Mutations in a nanobody against an archaeal ArsR family transcriptional regulator

The target is an ArsR family transcriptional regulator from Archaea, and the binder is a nanobody. In both chains, residues are numbered sequentially along the sequence shown.

Target sequence: MDGEELVQLLTDEYGAKILVATYRSPKSALELSQKLGIPIAACYRRIHALENVGLLECVGVERGLKGKKIKLYKSKIKQVMIYFERGNMRVKLVYENGEIKNIVYPRGQANV

Starting nanobody sequence: EVQLVESGGGLVQAGGSLRLSCVASGIIFDDDWLAWYRQPPGNERDWVATIMDGKTYYADSVKGRFTVSRDNAKNTLYLQMNSLEPEDTATYYCWDRDNRIWGQGTLVTVSS

A model of the two together, with the target as the first chain:
Amino acid sequence: MDGEELVQLLTDEYGAKILVATYRSPKSALELSQKLGIPIAACYRRIHALENVGLLECVGVERGLKGKKIKLYKSKIKQVMIYFERGNMRVKLVYENGEIKNIVYPRGQANV
Amino acid sequence: EVQLVESGGGLVQAGGSLRLSCVASGIIFDDDWLAWYRQPPGNERDWVATIMDGKTYYADSVKGRFTVSRDNAKNTLYLQMNSLEPEDTATYYCWDRDNRIWGQGTLVTVSS
């Protein structure tokens, strides 16, 4: 997992909101768009990015209108802690399975 | 009247097993998106497991220990809980997402 990519994704306005909203219960992209006020296309892009880095997972499908299958997503992360410490950035990830990762970066890029 | 009724909860020692049942009346589960949630004392309701289209999904905290299944002939959803831990103590709820209906809950207490 690239530390710069992870920090960008976790500090993204939409990405962080999606992780928070899917923490206790799975939700569809449409539910997230409506509840969070995020454009549906932006929701899908963040969902894909979060899945790719292993922070979000599809945990079921429901039937939509006309037999359409709609994916439901759940956060795999129990806690995310971001620290600014003596000019460095540190991210602590606590996964639902209890695994803990600490990722420390030199100066992060301003690009998020 | 439409009801989901959970049963099978109780007191069990750590390392033990329990099997929960959820029986529907007034509706037929059919291919519905069915789930178990749990509410630990003093906390919010958390997703545990889902079954839909013969596929099963689990929260990471219970993966490998819990098994969700269904018996459509009996209109019943099951949760087999093995290797129980004190952290599994909660009121367990049955959820039918397609019909948007909750069961009344069954209390599971795991003692150390």
């Amino acid at each position: 997992m690239d530390g710069e990519e992870l920090v960008q994704l976790l500090t993204d306005e939409y990405g962080a909101k999606i992780l928070v909203a899917t923490y206790r219960s799975p939700k569809s992209a449409l539910e997230l768009s409506q509840k969070l006020g995020i454009p549906i296309a932006a929701c899908y892009r963040r969902i894909h990015a979060l899945e790719n880095v292993g922070l979000l997972e599809c945990v079921g499908v429901e039937r939509g209108l006309k037999g359409k299958k709609i994916k439901l997503y759940k956060s795999k992360i129990k806690q995310v802690m971001i620290y600014f410490e003596r000019g460095n950035m540190r991210v602590k990830l606590v996964y639902e399975n209890g695994e803990i990762k600490n990722i420390v970066y030199p100066r992060g890029q301003a690009n998020v | 009247e439409v009801q989901l009724v959970e049963s099978g909860g109780g007191l069990v020692q750590a390392g033990g097993s329990l099997r929960l049942s959820c029986v529907a009346s007034g509706i037929i589960f059919d291919d519905d998106w069915l789930a178990w949630y749990r509410q630990p004392p003093g906390n919010e309701r958390d997703w545990v497991a889902t079954i839909m289209d013969g596929k099963t999904y689990y929260a990471d905290s219970v993966k490998g220990r819990f098994t969700v299944s269904r018996d459509n002939a009996k209109n019943t959803l099951y949760l087999q809980m093995n290797s129980l831990e004190p952290e599994d103590t909660a009121t367990y709820y049955c959820w039918d997402r397609d019909n948007r209906i909750w069961g009344q809950g069954t209390l599971v207490t795991v003692s150390s």

Every structure and every binding outcome described here is a computed prediction; none has been measured in a laboratory.

The first round takes the starting nanobody as the working design and makes one mutation in its first binding loop, CDR1: D32→F. D32→F vs. the working design, predicted binding: advantage to the working design. The binder's D32 forms a salt bridge with the target's R63, which sits on a strand. Phenylalanine has no charge to offer R63, and that loss probably contributes. The position of F32 itself is not predicted reliably. The starting nanobody stays.

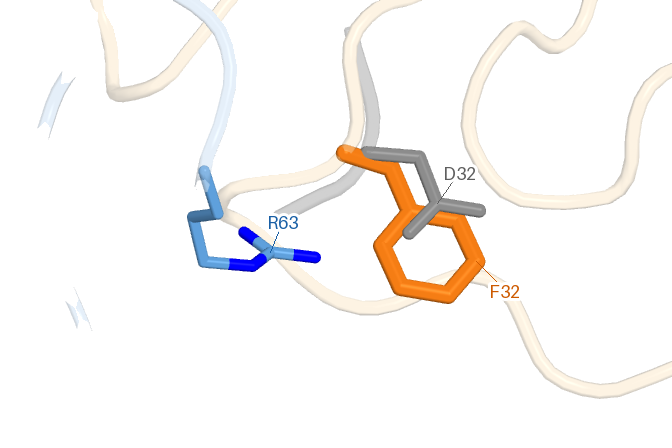
D32→F beside the target's R63, with the old side chain gray, the new one orange and the target blue; the variant is laid onto the earlier design's pose. In every panel, a dashed line is a polar contact in that particular model; only those that persist from model to model count as bonds in the text.

Next door in CDR1, the second round tests D31→S. Entry: D31→S, nanobody against the target, a predicted regression from the working design. D31 uses its backbone to hydrogen-bond R63. Serine also has a backbone, so the contacts alone do not explain the result, and the model is unsure where S31 goes. One possible factor is the loss of a negative charge close to a positive residue. The mutation is dropped.

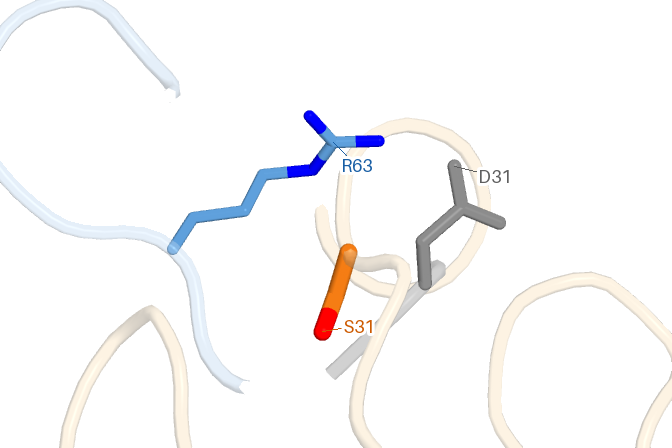
D31→S and the target's R63.

The third round moves to CDR3 with R97→Y. This variant is annotated as affinity-lowering, again by prediction. R97 is a busy residue: it forms salt bridges with the target's E31 and E62 and lies against E62 and L72. Tyrosine is large enough to touch neighbors but carries no positive charge for the two glutamates, a likely reason for the setback. No dependable placement emerges for Y97, and R97 stays.

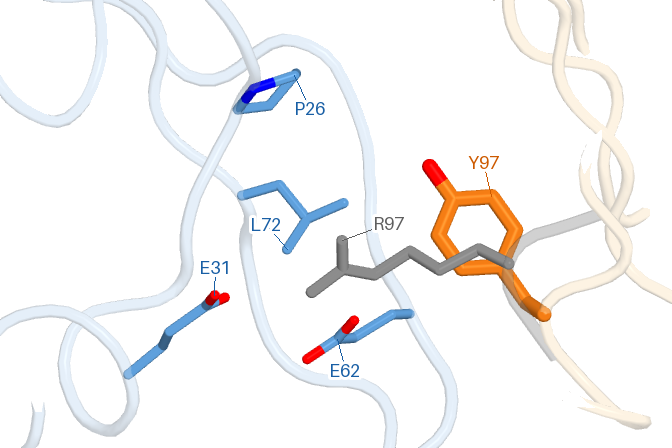
R97→Y with the target's P26, E31, E62 and L72.

Back in CDR1, the mutation is D32→N. With D32→N, this nanobody is predicted to grip the target worse. Asparagine is nearly the same size as aspartate but neutral, so this is a close test of charge. The salt bridge to R63 cannot form without it, which plausibly accounts for the drop, although the modelled position of N32 is uncertain. D32 remains for now.

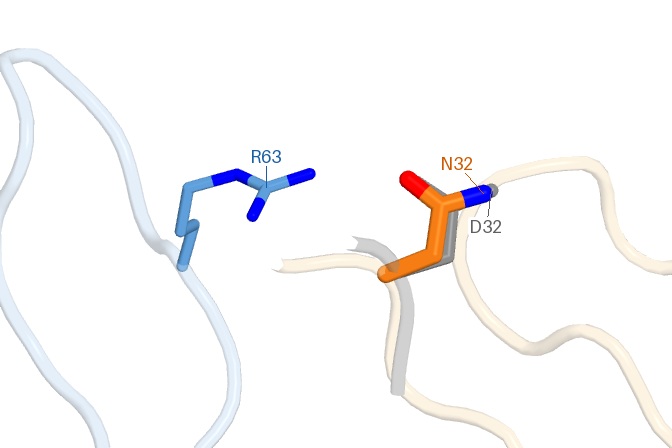
D32→N beside the target's R63, with the variant laid onto the earlier design's pose.

The following round is in CDR2, with Y57→D. Y57→D vs. the working design, predicted binding: advantage to the working design. Y57 rests against V59 and G60 on a target strand. Aspartate is smaller, charged and not aromatic, so it is probably a poor replacement beside a greasy valine. Its own contacts cannot be read with confidence. Y57 stays.

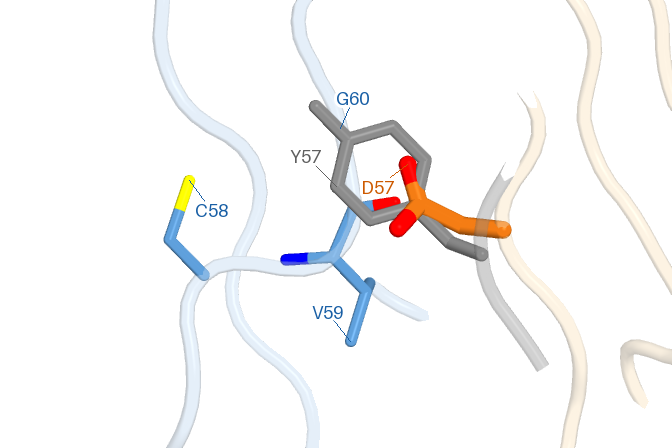
Y57→D with the target's C58, V59 and G60.

In CDR3, the next mutation is D98→A. Entry: D98→A, nanobody against the target, a predicted improvement on the working design. D98 had a salt bridge with R63, and A98 makes no lasting contact with the target. Elsewhere, the side chain of D32 gains a hydrogen bond to R63's backbone and W33 now touches P26, while W33 loses its hydrogen bond to V61's backbone. D31, D32 and D98 all lay near R63, so removing one acid may ease repulsion among them. D98→A is carried forward.

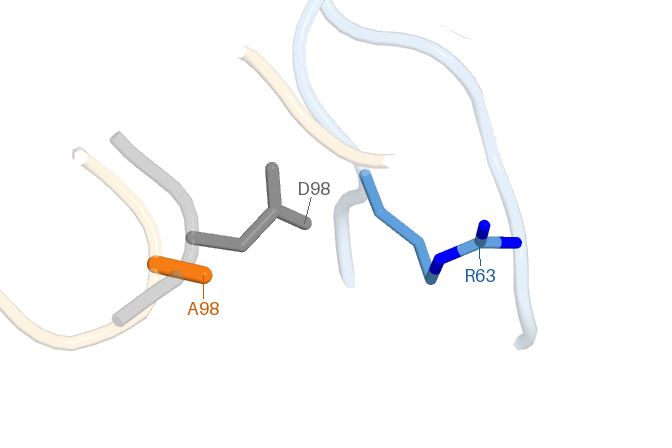
D98→A and the target's R63.

With A98 in place, the next round changes CDR2 by D53→R. This variant is annotated, by prediction, as strongly affinity-lowering. D53 forms a salt bridge with the target's K69. Arginine reverses the charge, setting positive against positive, and repulsion is the likely problem. The new side chain has no trustworthy modelled position. D53 is kept.

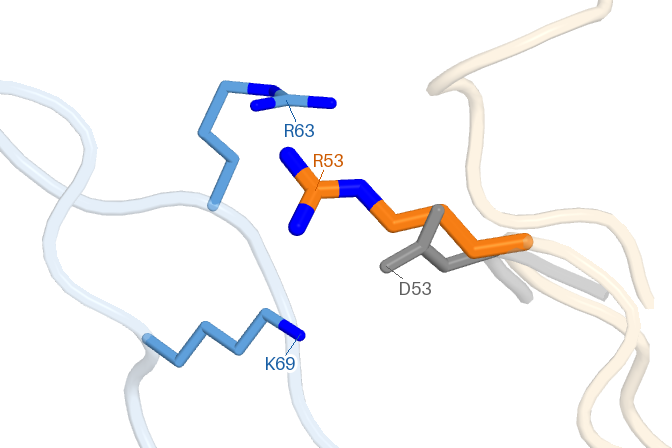
D53→R with the target's R63 and K69, the variant laid onto the earlier design's pose.

R97 comes up again, this time as R97→G. With R97→G, this nanobody is predicted to grip the target far worse. Glycine has no side chain, so it can supply neither the salt bridges to E31 and E62 nor the packing against E62 and L72. Losing all of that at once probably explains the size of the drop, even though the loop's new arrangement is unclear. R97 stays.

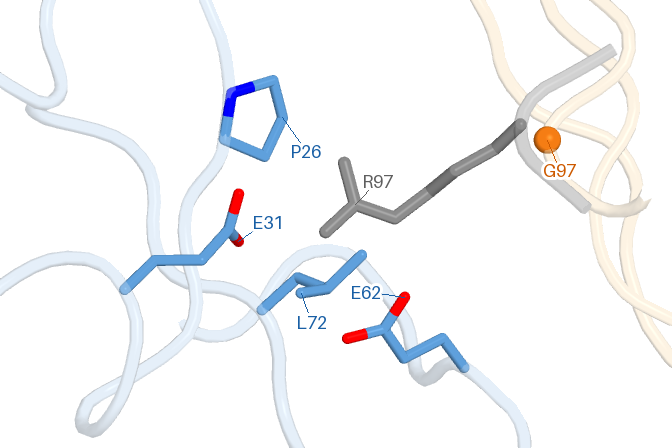
R97→G with the target's P26, E31, E62 and L72, the variant laid onto the earlier design's pose.

The next round returns to CDR2 with D53→W. D53→W vs. the working design, predicted binding: a large advantage to the working design. Tryptophan gives up the negative charge that pairs with K69 and is also far bulkier than aspartate. Either change could hurt, and this round cannot separate them. The model does not settle on a position for W53. The mutation is not kept.

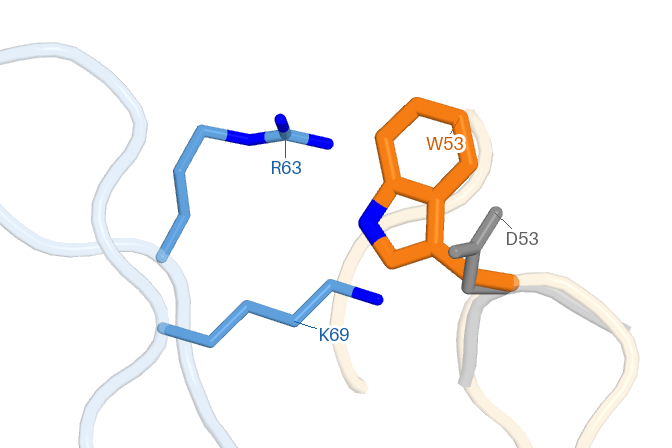
D53→W with the target's R63 and K69, the variant laid onto the earlier design's pose.

R97→Y now gets a second trial, in the background that carries A98. Entry: R97→Y, nanobody against the target, a large predicted regression from the working design. The contacts at stake are the same as before: salt bridges to E31 and E62, and packing on E62 and L72. The missing positive charge remains the likeliest reason, and Y97 again lacks a reliable position. R97 is retained.

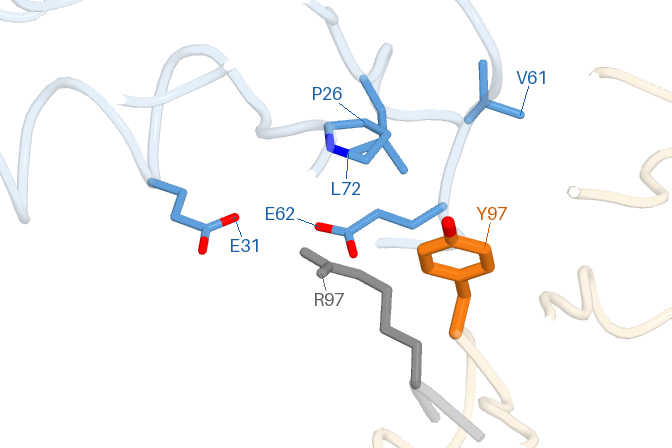
R97→Y, in the background with A98, and the target's P26, E31, V61, E62 and L72.

In CDR2, the mutation is Y57→F, which removes only tyrosine's hydroxyl group. This variant is annotated as affinity-preserving, by prediction. F57 lies against V59 and G60 just as Y57 does. The hydroxyl therefore seems to matter little here, while the aromatic ring keeps the same contacts. With no predicted gain, Y57 remains in the working design.

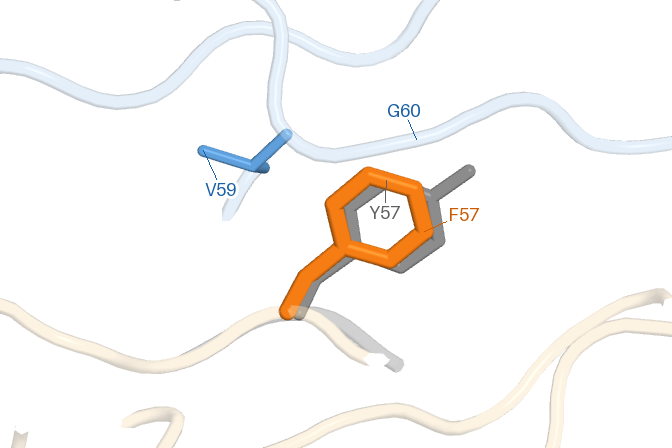
Y57→F with the target's V59 and G60.

D53→L follows, also in CDR2. With D53→L, this nanobody is predicted to grip the target about the same. The salt bridge with K69 disappears, and L53 has only a marginal contact with that lysine. Meanwhile D31 gains a salt bridge and packing with R63, and D32 loses its hydrogen bond to R63's backbone. The new D31 contacts may offset the loss at K69. The result also suggests that losing the charge is not enough, alone, to explain the poor showing of D53→W. D53 stays.

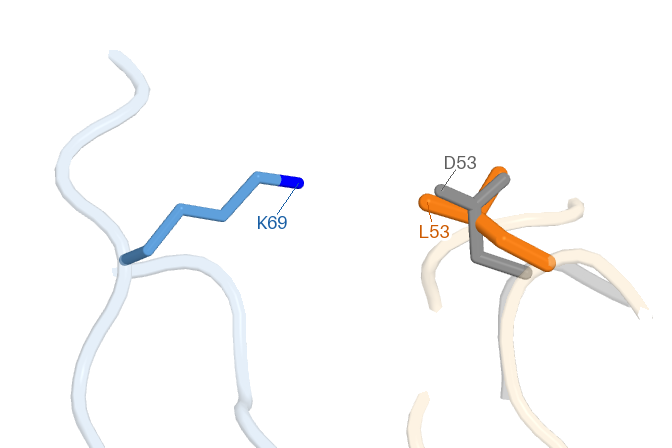
D53→L and the target's K69.

D32→F now returns to CDR1, this time alongside A98. D32→F vs. the working design, predicted binding: advantage to the variant. In this background D32 touches R63 and hydrogen-bonds its backbone, rather than forming the salt bridge seen at the start. F32 makes no lasting contact, and D53 loses its salt bridge with K69, so the contacts do not explain the gain. What the round does show is that the same mutation can fare differently once its surroundings change. D32→F is carried forward with D98→A.

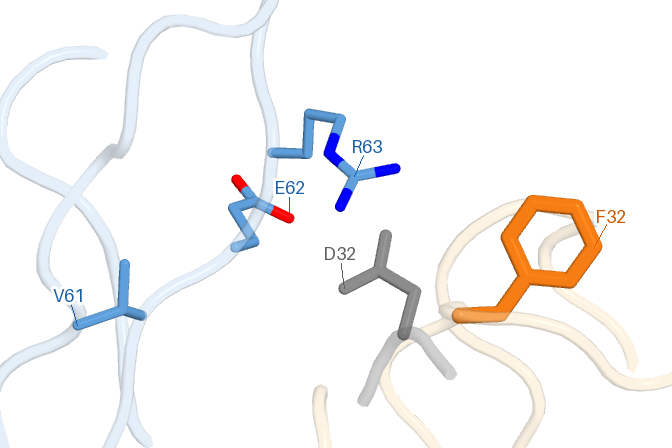
D32→F, in the background with A98, and the target's V61, E62 and R63.

The next mutation in CDR2 is Y57→R. Entry: Y57→R, nanobody against the target, a predicted regression from the working design. R57 still reaches V59 but loses its contact with G60. Arginine is long but charged and not aromatic, so it probably covers this patch less well than tyrosine. Y57 is kept.

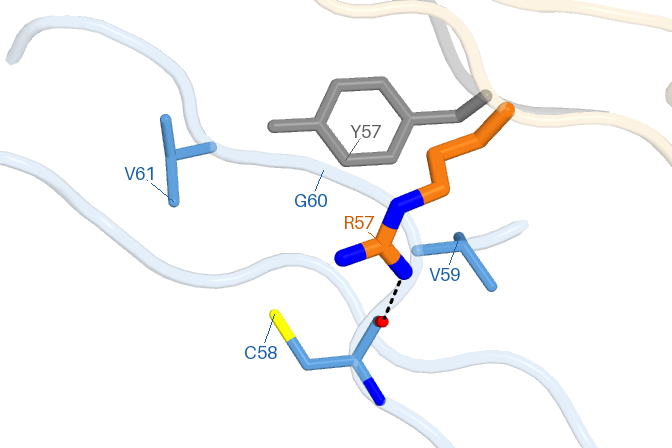
Y57→R with the target's C58, V59, G60 and V61.

In CDR3, R97→M is next. This variant is annotated, by prediction, as strongly affinity-lowering. Methionine is long and flexible like arginine but uncharged. Length alone evidently does not replace R97 in the model, and the lost attraction to E31 and E62 is the probable cause. The position of M97 is not well determined. R97 stays.

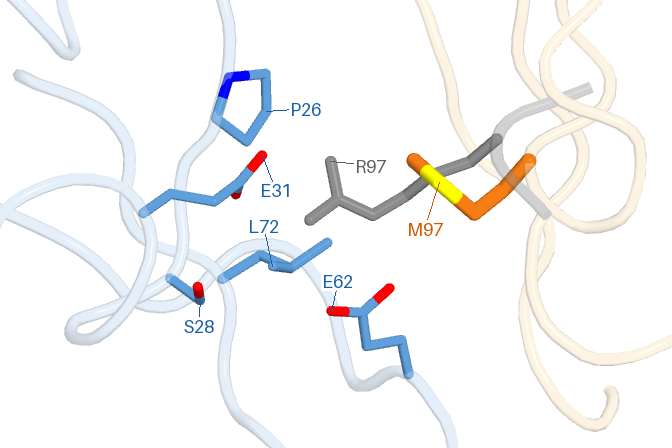
R97→M with the target's P26, S28, E31, E62 and L72, the variant laid onto the earlier design's pose.

The following round is Y57→W in CDR2. With Y57→W, this nanobody is predicted to grip the target better. W57 touches the same two residues as Y57, V59 and G60, so the list of contacts does not show a difference. Tryptophan's larger aromatic surface may simply cover them more fully. The mutation joins A98 and F32 in the working design.

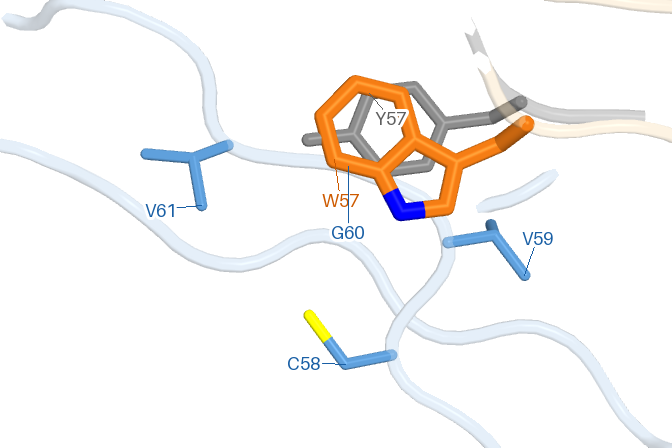
Y57→W with the target's C58, V59, G60 and V61.

Also in CDR2, the next mutation is M52→S. M52→S vs. the working design, predicted binding: advantage to the variant. M52 lies against V61 and E62, whereas the side chain of S52 hydrogen-bonds V61's backbone. Around it, F32 gains contacts with V61 and K69, and R63's salt bridge passes from D31 to D30. The smaller serine may leave room for F32 to settle, though this is only an inference. M52→S is carried forward.

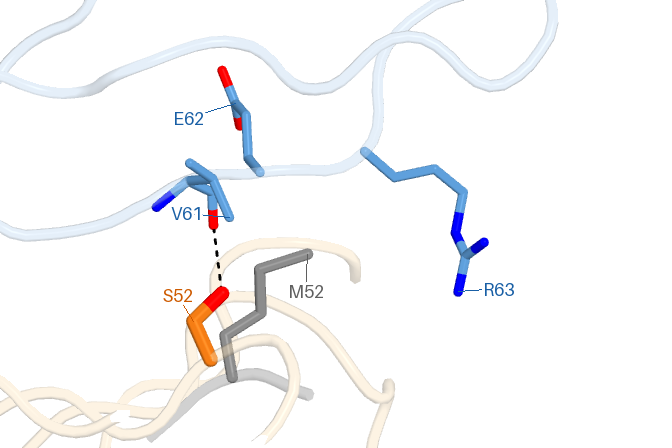
M52→S with the target's V61, E62 and R63.

In CDR3, R97→H is tried. Entry: R97→H, nanobody against the target, a large predicted regression from the working design. H97 keeps a hydrogen bond and packing with E62 but loses E31 and L72. Histidine is shorter than arginine and often neutral, so it is probably a weak stand-in between two glutamates. R97 remains.

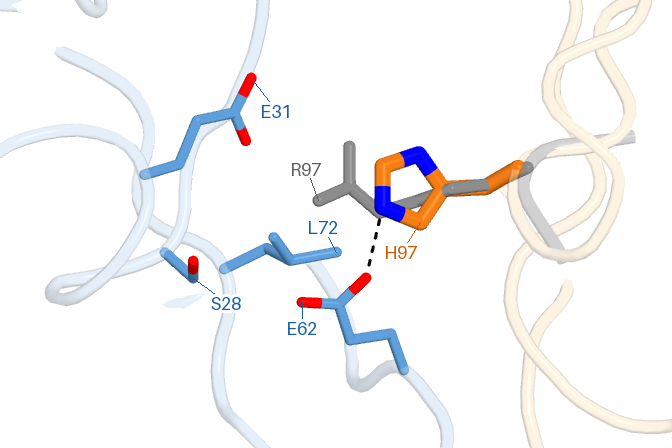
R97→H with the target's S28, E31, E62 and L72.

The next round revisits CDR2 with S52→N. This variant is annotated, by prediction, as strongly affinity-lowering. N52 keeps the hydrogen bond to V61's backbone, so that bond cannot account for the drop. F32 loses its contacts with V61 and E62, and R63's salt bridge shifts from D30 back to D31. Asparagine's extra bulk may disturb F32. S52 stays.

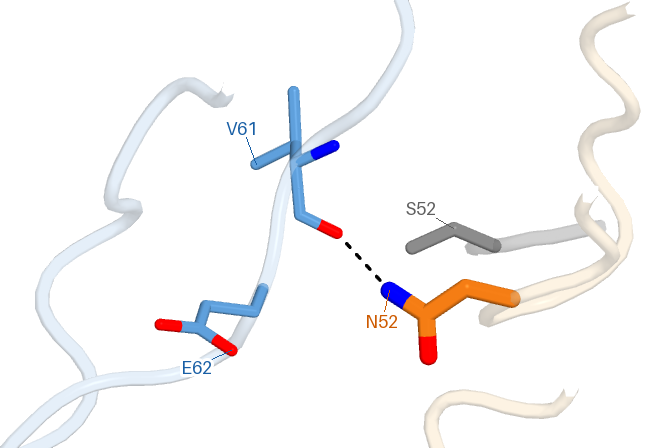
S52→N with the target's V61 and E62.

That was the last round. The best design overall is the one carrying D98→A, D32→F, Y57→W and M52→S, and it is predicted to bind far better than the starting nanobody.

Final nanobody sequence: EVQLVESGGGLVQAGGSLRLSCVASGIIFDDFWLAWYRQPPGNERDWVATISDGKTWYADSVKGRFTVSRDNAKNTLYLQMNSLEPEDTATYYCWDRANRIWGQGTLVTVSS

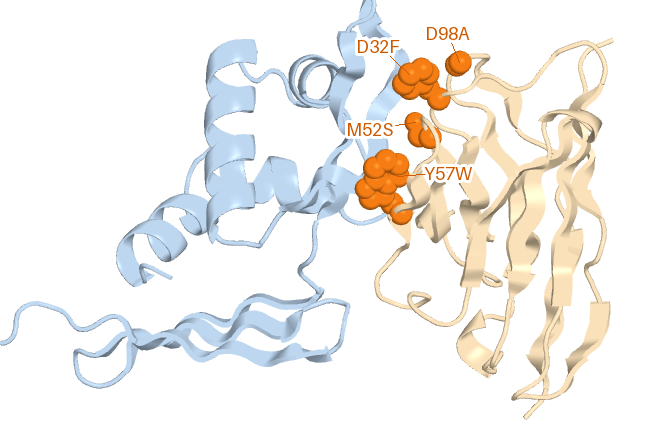
The whole final complex, with the target pale blue, the nanobody pale orange, and the side chains that differ from the start shown as orange spheres.

Taken together, the predictions favor a binder that matches this target's mix of charged residues and exposed strand. The clearest requirement is arginine at 97, between E31 and E62: tyrosine, glycine, methionine and histidine were all predicted to be worse there. At 57, facing V59 and G60, they favor a broad aromatic side chain, with tryptophan ahead of tyrosine, phenylalanine level with tyrosine, and aspartate and arginine behind. At 52, small and polar serine is preferred to methionine and asparagine.

At 53, opposite K69, aspartate is a sound choice. Leucine was tolerated, but arginine and tryptophan are best avoided. Near R63, some negative charge appears useful, yet more is not always better: losing D98 helped, while D31→S hurt in its single test. Position 32 depends on context, since phenylalanine lost in the starting nanobody and won once A98 was present; in the final model it touches V61, E62, R63 and K69.

The framework also contributes modelled contacts, including E44 and D46 with the target's R24, and W47 with R24, P26, V59 and K74. None of these was mutated, so their importance is untested, and keeping them is the cautious course.